Student: The target is a bacterial DUF4258 domain-containing protein.

Target sequence: MKIQYSKHALAKIEERKIDKTLIERVLINAELTFYDIVNRTFVGISKVKIQEFETNLVVVYTKSEENFKIVTVYPCKNIEKEIKAKEKNRWIRI

Starting minibinder: NSEEDRRLIRRFIQLVMAFLWNKDLEERKRLLREAKEVMKKIKDPERRRNLEKMIRYLERELREQQ

Structure prediction before any mutation:
Amino acid sequence: MKIQYSKHALAKIEERKIDKTLIERVLINAELTFYDIVNRTFVGISKVKIQEFETNLVVVYTKSEENFKIVTVYPCKNIEKEIKAKEKNRWIRI
Amino acid sequence: NSEEDRRLIRRFIQLVMAFLWNKDLEERKRLLREAKEVMKKIKDPERRRNLEKMIRYLERELREQQ
Repeated sequence: MKIQYSKHALAKIEERKIDKTLIERVLINAELTFYDIVNRTFVGISKVKIQEFETNLVVVYTKSEENFKIVTVYPCKNIEKEIKAKEKNRWIRI
Repeated sequence: NSEEDRRLIRRFIQLVMAFLWNKDLEERKRLLREAKEVMKKIKDPERRRNLEKMIRYLERELREQQ
């Protein structure tokens, strides 16, 4: 598995002190996966712990043959609100 | 919600990824057929309905390509 990070994703990782191994775990086995028909990206979501703080990690990515490209990542406290908003017209749950 | 359903969903996701990456019409048809077969094995009816929504989206993509 080869993982590339966009410049934006790298900035987010550094800003939020996100361990890349958490991102890799989401790519392999997310608790929730959606497809974003607007961005044409996959969205993986799992509960994680970042610096002793429990949150949901949202990983936005595309996949080519053997490669993942991480478009952005962000922690999301109120994941239920985020999902409700996005499922209206752009995220398809898988 | 069984461990088997989780494995089937992971397989389904892999097929969707391959479909969206591969531009070849015949390969896309094959991948979609396989994704439908995986969906049929899902025991949880709510999960199966979610996969049906994704299948309909992929069918639309395929029709627009033809």

All structures and binding effects here are computed predictions, not measurements.

The first variant is R10I/L20M/N50D/M54I. In the starting binder, our reference, R10 hydrogen-bonds to target N29, while L20 rests on target Y35 and F42, N50 on R93, and M54 on Y35, I92 and I94. Is binding preserved?

Tutor: No, predicted binding is greatly reduced. The variant has no reliable pose, so the loss can't be traced to any one mutation.

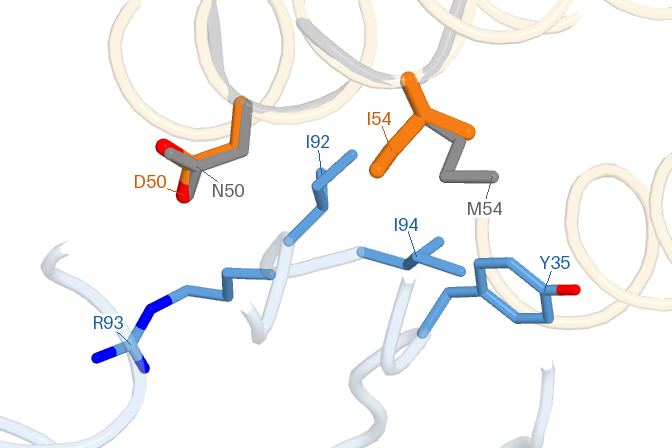
M54I and N50D are overlaid on the reference pose near target Y35, I92, R93 and I94, with old side chains gray, new ones orange and target residues blue. Here and below, any dashes link polar atoms that lie close in one sampled model; only those that persist from model to model count as bonds in the text.

Student: Binder M17 contacts target F42, Y61 and K63; L20 meets Y35 and F42; W21 meets S64 and E65; and Y57 meets Y35, I37 and I92. Is M17H/L20P/W21D/Y57F a better binder than the reference?

Tutor: No, they're predicted to be on par, so the reference stays. The binder sits differently: H17 hydrogen-bonds to target Y35, P20 meets R40, D21 grazes R40, and F57 lies against I37 and V38. These contacts may offset those lost.

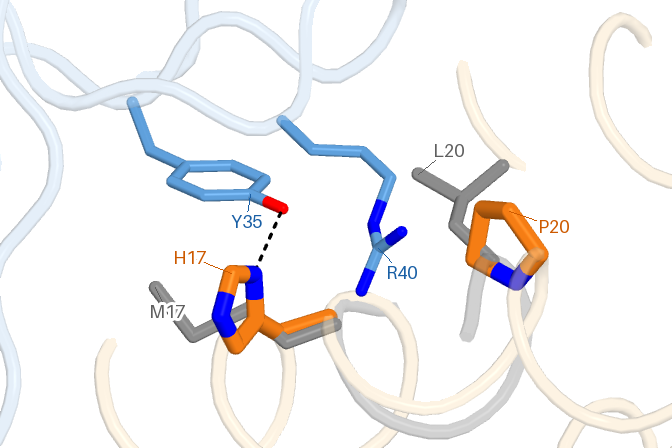
M17H and L20P are shown near target Y35 and R40, with the old binder overlaid on the new pose.

Student: Binder F12 leans on target I94. Does F12Y raise, lower or preserve binding?

Tutor: It lowers predicted binding sharply. Y12 still meets target I94, so the contacts don't explain the drop. Possibly the added hydroxyl is costly to bury beside a nonpolar side chain.

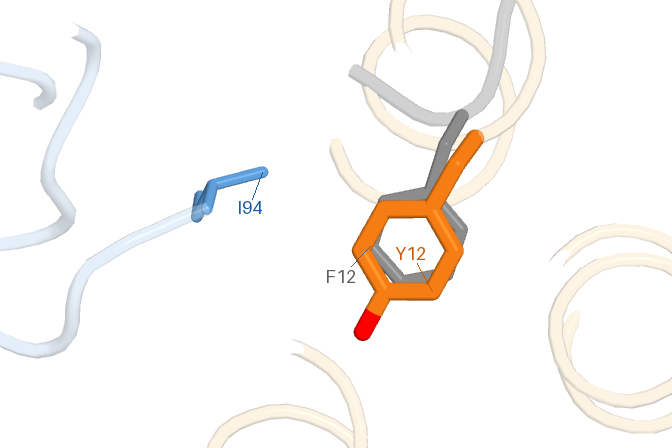
F12Y is shown beside target I94.

Student: Binder K53 only brushes target I92. Should I expect K53E to leave binding intact, or change it?

Tutor: Expect a change for the worse. The pose shifts, and E53 lies against target N89. Reversing a charge at the edge of the interface may alter which placement the binder prefers.

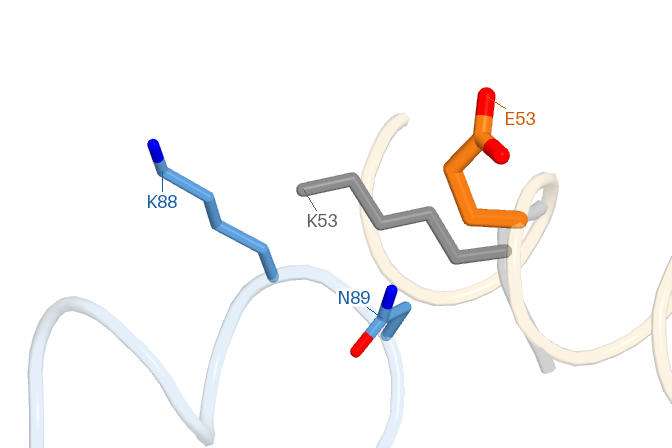
K53E is shown near target K88 and N89, with the old binder overlaid on the new pose.

Student: Binder V16 touches target F42, M17 touches F42, Y61 and K63, W21 touches S64 and E65, and E61 forms a salt bridge with target R40. Does V16Y/M17Y/W21H/E61M outperform the reference?

Tutor: No, it's predicted to underperform badly, and no dependable pose emerges. Two tyrosines may crowd target F42, and methionine cannot keep the salt bridge, but these effects aren't separated.

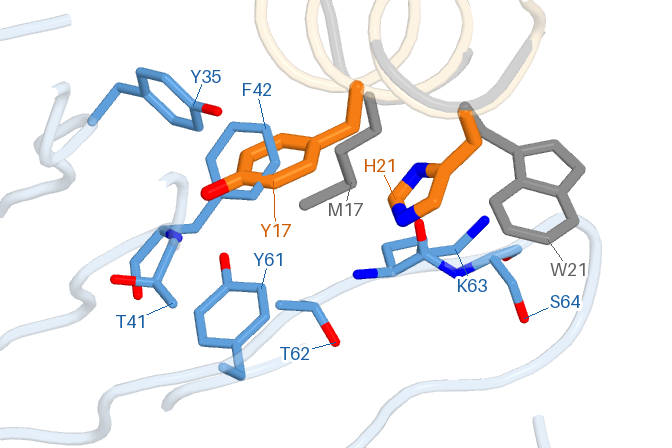
M17Y and W21H are overlaid on the reference pose near target F42, Y61, K63 and S64.

Student: L20, in the binder's first helix, sits against target Y35 and F42. After L20M alone, does the binder attach better?

Tutor: Yes, it's predicted to attach better, and this becomes the reference. M20 touches the same two target rings. Its unbranched, flexible side chain may fit them more comfortably, and sulfur often interacts well with aromatics. The first variant also contained L20M, so its companions there presumably masked the benefit.

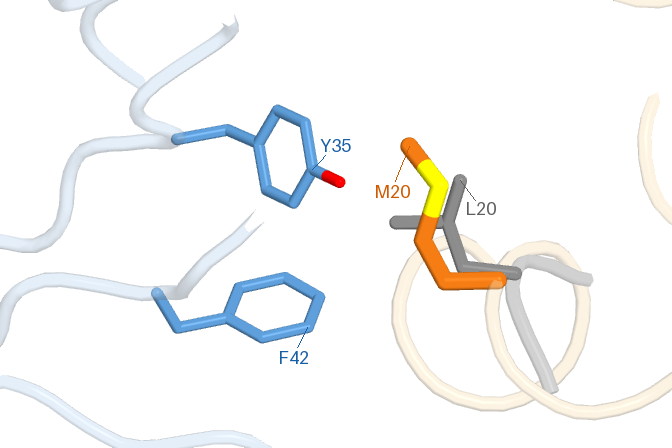
L20M is shown with target Y35 and F42.

Student: Binder I13 contacts target T33 and I94, L51 contacts I94, M54 contacts Y35, I92 and I94, and E61 pairs with R40. Is binding preserved when I13T/L51M/M54L/E61F is added?

Tutor: No, predicted binding is much reduced. L54 keeps the same partners and F61 rests on target R40, but T13 only skims its partners, M51 has no lasting contact, and binder Y57 loses target I92. Binder R47 gains a hydrogen bond to the target's I94 backbone but approaches its like-charged R93. Thinner nonpolar packing probably contributes.

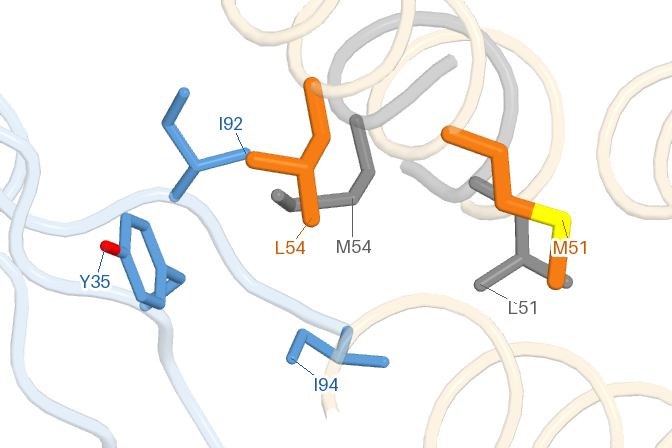
M54L and L51M are shown with target Y35, I92 and I94.

Student: M54, in the binder's third helix, covers target Y35, I92 and I94. Is the M54F variant a better binder than the reference?

Tutor: No, it's predicted to be a far poorer binder. F54 keeps those partners, and binder M17 even gains target F68, so the contacts leave this unexplained. A rigid ring may fit awkwardly among the present neighbours.

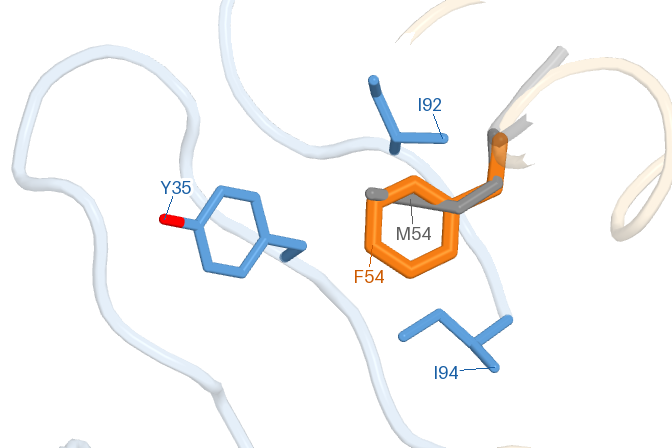
M54F is shown against target Y35, I92 and I94.

Student: Binder I13 meets target T33 and I94, N50 meets R93, K53 grazes I92, and M54 covers Y35, I92 and I94. Does I13M/N50Q/K53L/M54Q raise, lower or preserve binding?

Tutor: It lowers predicted binding greatly, leaving the placement uncertain. Polar glutamine at binder position 54 may suit that nonpolar patch poorly, though any of the mutations could contribute.

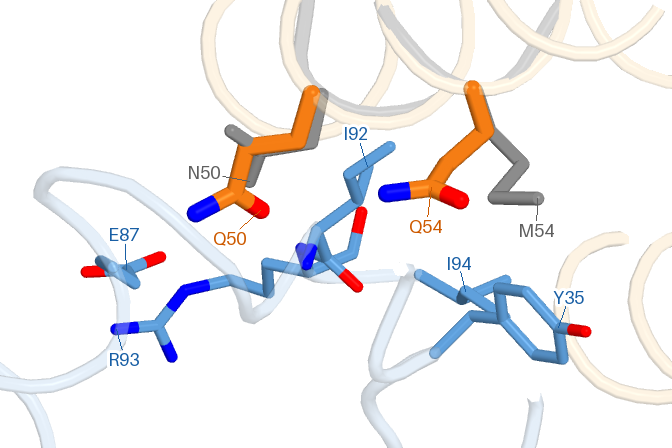
M54Q and N50Q are overlaid on the reference pose near target Y35, I92, R93 and I94.

Student: Binder R10 now just brushes target N29. M54 and Y57 together cover target Y35, I37, I92 and I94, and E61 pairs with R40. Should I expect R10H/M54H/Y57L/E61Y to leave binding intact, or change it?

Tutor: Expect a large change for the worse. No trustworthy pose is found, perhaps because the third helix's packing and its salt bridge are disturbed together.

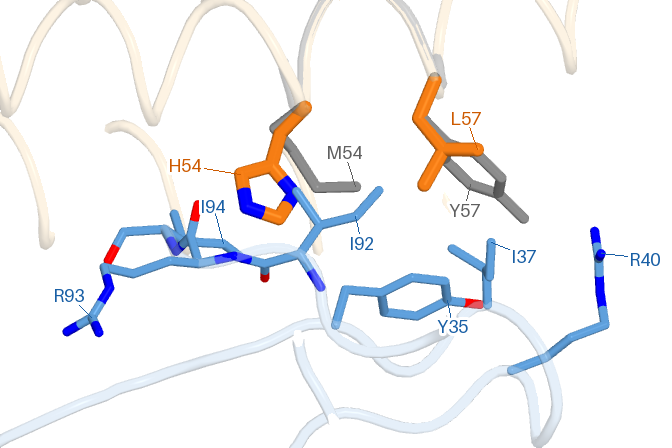
M54H and Y57L are overlaid on the reference pose near target Y35, I37, I92 and I94.

Student: Back to binder K53 and its faint contact with target I92. Does K53I outperform the reference?

Tutor: No, it's predicted to underperform by a wide margin. I53 still hardly reaches target I92. Binder N50 shifts to touch I92 and hydrogen-bond to the target's R93 backbone, while F12 loses target I94 and M54 loses I92. The branched side chain seems to unsettle nearby packing without adding any itself.

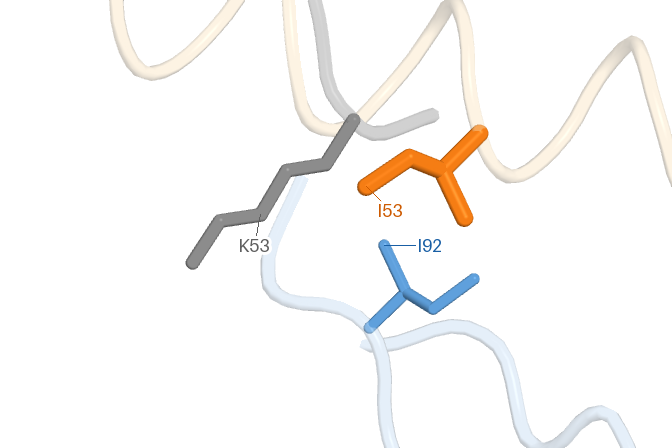
K53I is shown beside target I92.

Student: Binder R10 and K53 lightly touch target N29 and I92 respectively, I13 meets target T33 and I94, and Y57 meets Y35, I37 and I92. After R10K/I13K/K53Y/Y57A, does the binder attach better?

Tutor: No, it's predicted to attach far less well, with no clear placement. Plausibly, lysine brings a charge into a packed site while alanine removes a broad contact surface.

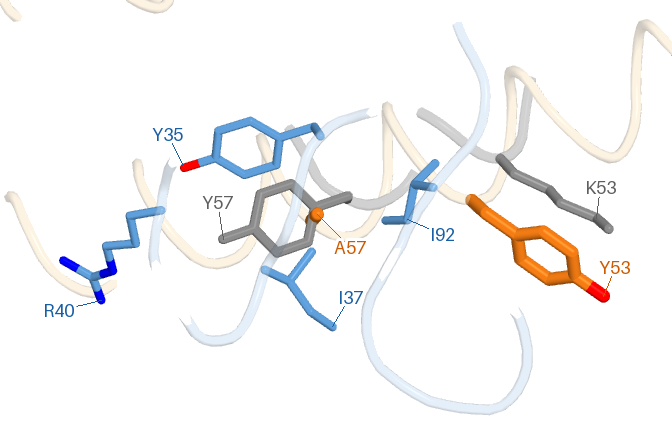
Y57A and K53Y are shown with target Y35, I37, R40 and I92.

Student: Binder M17 lies on target F42, Y61 and K63, M54 and Y57 cover target Y35, I37, I92 and I94, and E61 pairs with R40. Is binding preserved in M17H/M54F/Y57F/E61I?

Tutor: Preserved and improved, the predictions say, so these mutations join L20M in the reference. H17 keeps methionine's partners, adds target F68 and hydrogen-bonds to target Y61. F54 and F57 retain their positions' contacts, and binder R10 regains its hydrogen bond to target N29. Meanwhile, I61 makes no stable contact, I13 loses target I94, and N50 loses R93.

Histidine may help by offering both a flat ring and a polar nitrogen to an aromatic site with a hydroxyl, but no mutation can take sole credit. M54F was harmful alone, so its effect may depend on its surroundings.

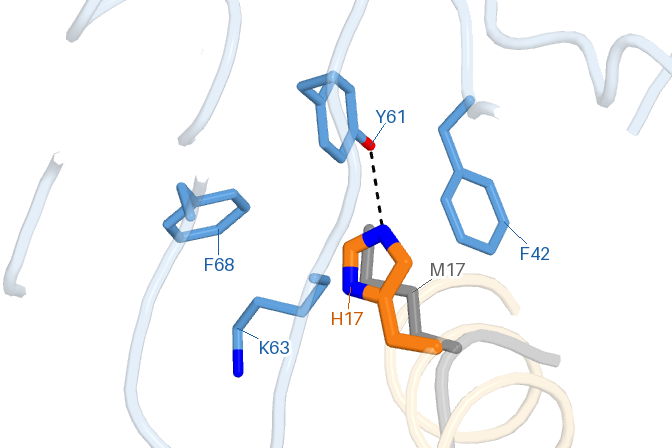
M17H is shown with target F42, Y61, K63 and F68.

Student: Binder M20 rests on target Y35 and F42. Is the M20Y variant a better binder than this reference?

Tutor: No, it's predicted to be a much poorer binder. The pose changes, and Y20 meets target I37 instead. Tyrosine is probably too bulky and rigid for a site that accepts leucine or methionine.

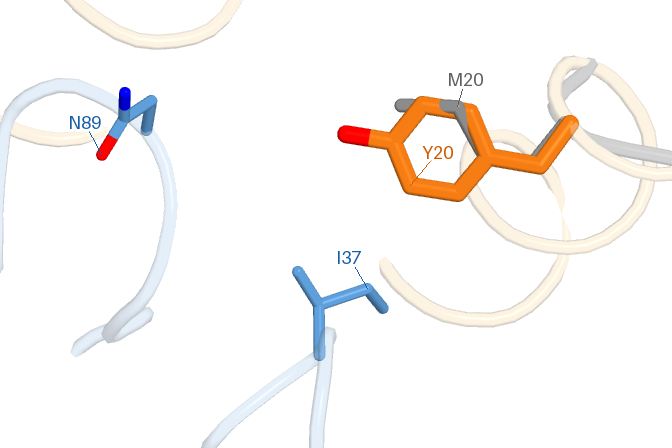
M20Y is shown near target I37 and N89, with the old binder overlaid on the new pose.

Student: Binder R10 lies against target N29 and hydrogen-bonds to it. Does R10Q raise, lower or preserve binding?

Tutor: It preserves predicted binding, and the reference keeps R10. Q10 only skims target I28, N29 and A30, which suggests that the hydrogen bond adds little.

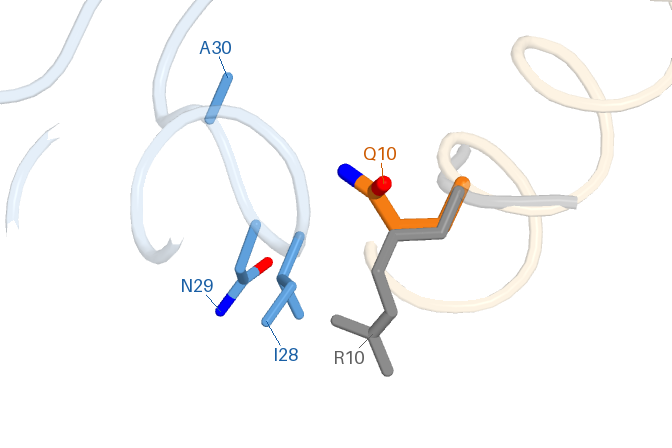
R10Q is shown near target I28, N29 and A30.

Student: Binder F57 spans target Y35, I37 and I92. Should I expect F57L to leave binding intact, or change it?

Tutor: Expect it to become much worse. The binder is repositioned, with L57 scarcely reaching target N89. Both tyrosine and phenylalanine can span the original patch, so an aromatic ring's breadth probably matters here.

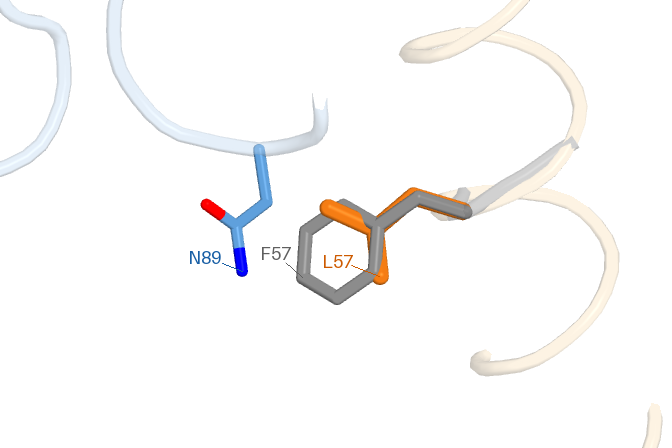
F57L is shown near target N89, with the old binder overlaid on the new pose.

Student: Binder H17 contacts target F42, Y61, K63 and F68, and F54 contacts Y35, I92 and I94. Binder loop residues N22 and I42 have no consistent target partner. Does H17M/N22S/I42V/F54M outperform the reference?

Tutor: No, it's predicted to underperform heavily. M17 lacks target F68 and the hydrogen bond to Y61, M54 misses I94, and binder M20 loses target F42. Binder I9 and I13 gain target I94, and N50 regains R93, apparently without compensating. This suggests that H17, F54 or both matter in this setting, although the loop mutations, still without steady contacts, could act indirectly.

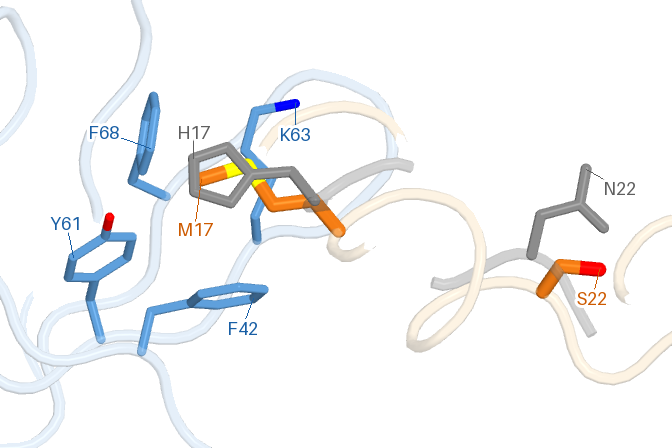
H17M and N22S are shown with target F42, Y61, K63 and F68.

Student: Binder V16 sits against target F42. After V16K, does the binder attach better?

Tutor: No, it's predicted to attach far less well, and no convincing pose remains. A long, charged side chain is probably hard to bury where small, nonpolar valine meets the ring.

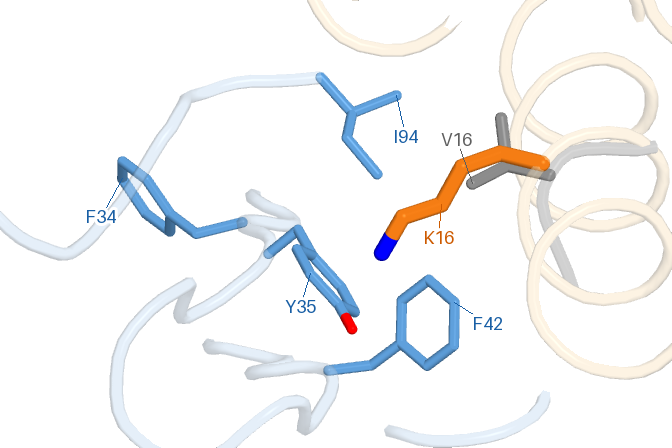
V16K is overlaid on the reference pose near target F34, Y35, F42 and I94.

Student: Which design is best overall?

Tutor: The one carrying M17H/L20M/M54F/Y57F/E61I. It's predicted to bind far better than the start, and its interface is modelled with confidence.

Final sequence: NSEEDRRLIRRFIQLVHAFMWNKDLEERKRLLREAKEVMKKIKDPERRRNLEKFIRFLERILREQQ

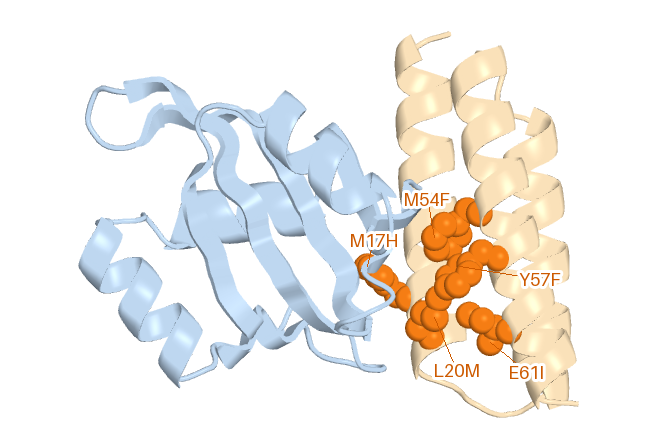
The final complex is shown with the target pale blue, the binder pale orange and side chains that differ from the start as orange spheres.

Student: What does this target want from a binder?

Tutor: The predictions favor a largely nonpolar face built from two helices. On the first, they favor small V16 against target F42, flexible M20 against target Y35 and F42, and H17, which packs among the target's rings and hydrogen-bonds to its Y61. Binder F12, I13 and W21 extend that face to target I94, T33 and the S64 and E65 loop, respectively.

On the third helix, they favor an aromatic ring at position 57 across target Y35, I37 and I92, with nonpolar L51 and F54 around target I94. F54 is favored only as part of the combination with H17, F57 and I61. The hydrogen bond to target N29 appears dispensable, and the best design does without the salt bridge to target R40.

On the binder, the predictions argue against lysine at 16, tyrosine at 12 or 20, leucine at 57, and glutamate or isoleucine in place of K53, even though that lysine hardly contacts the target.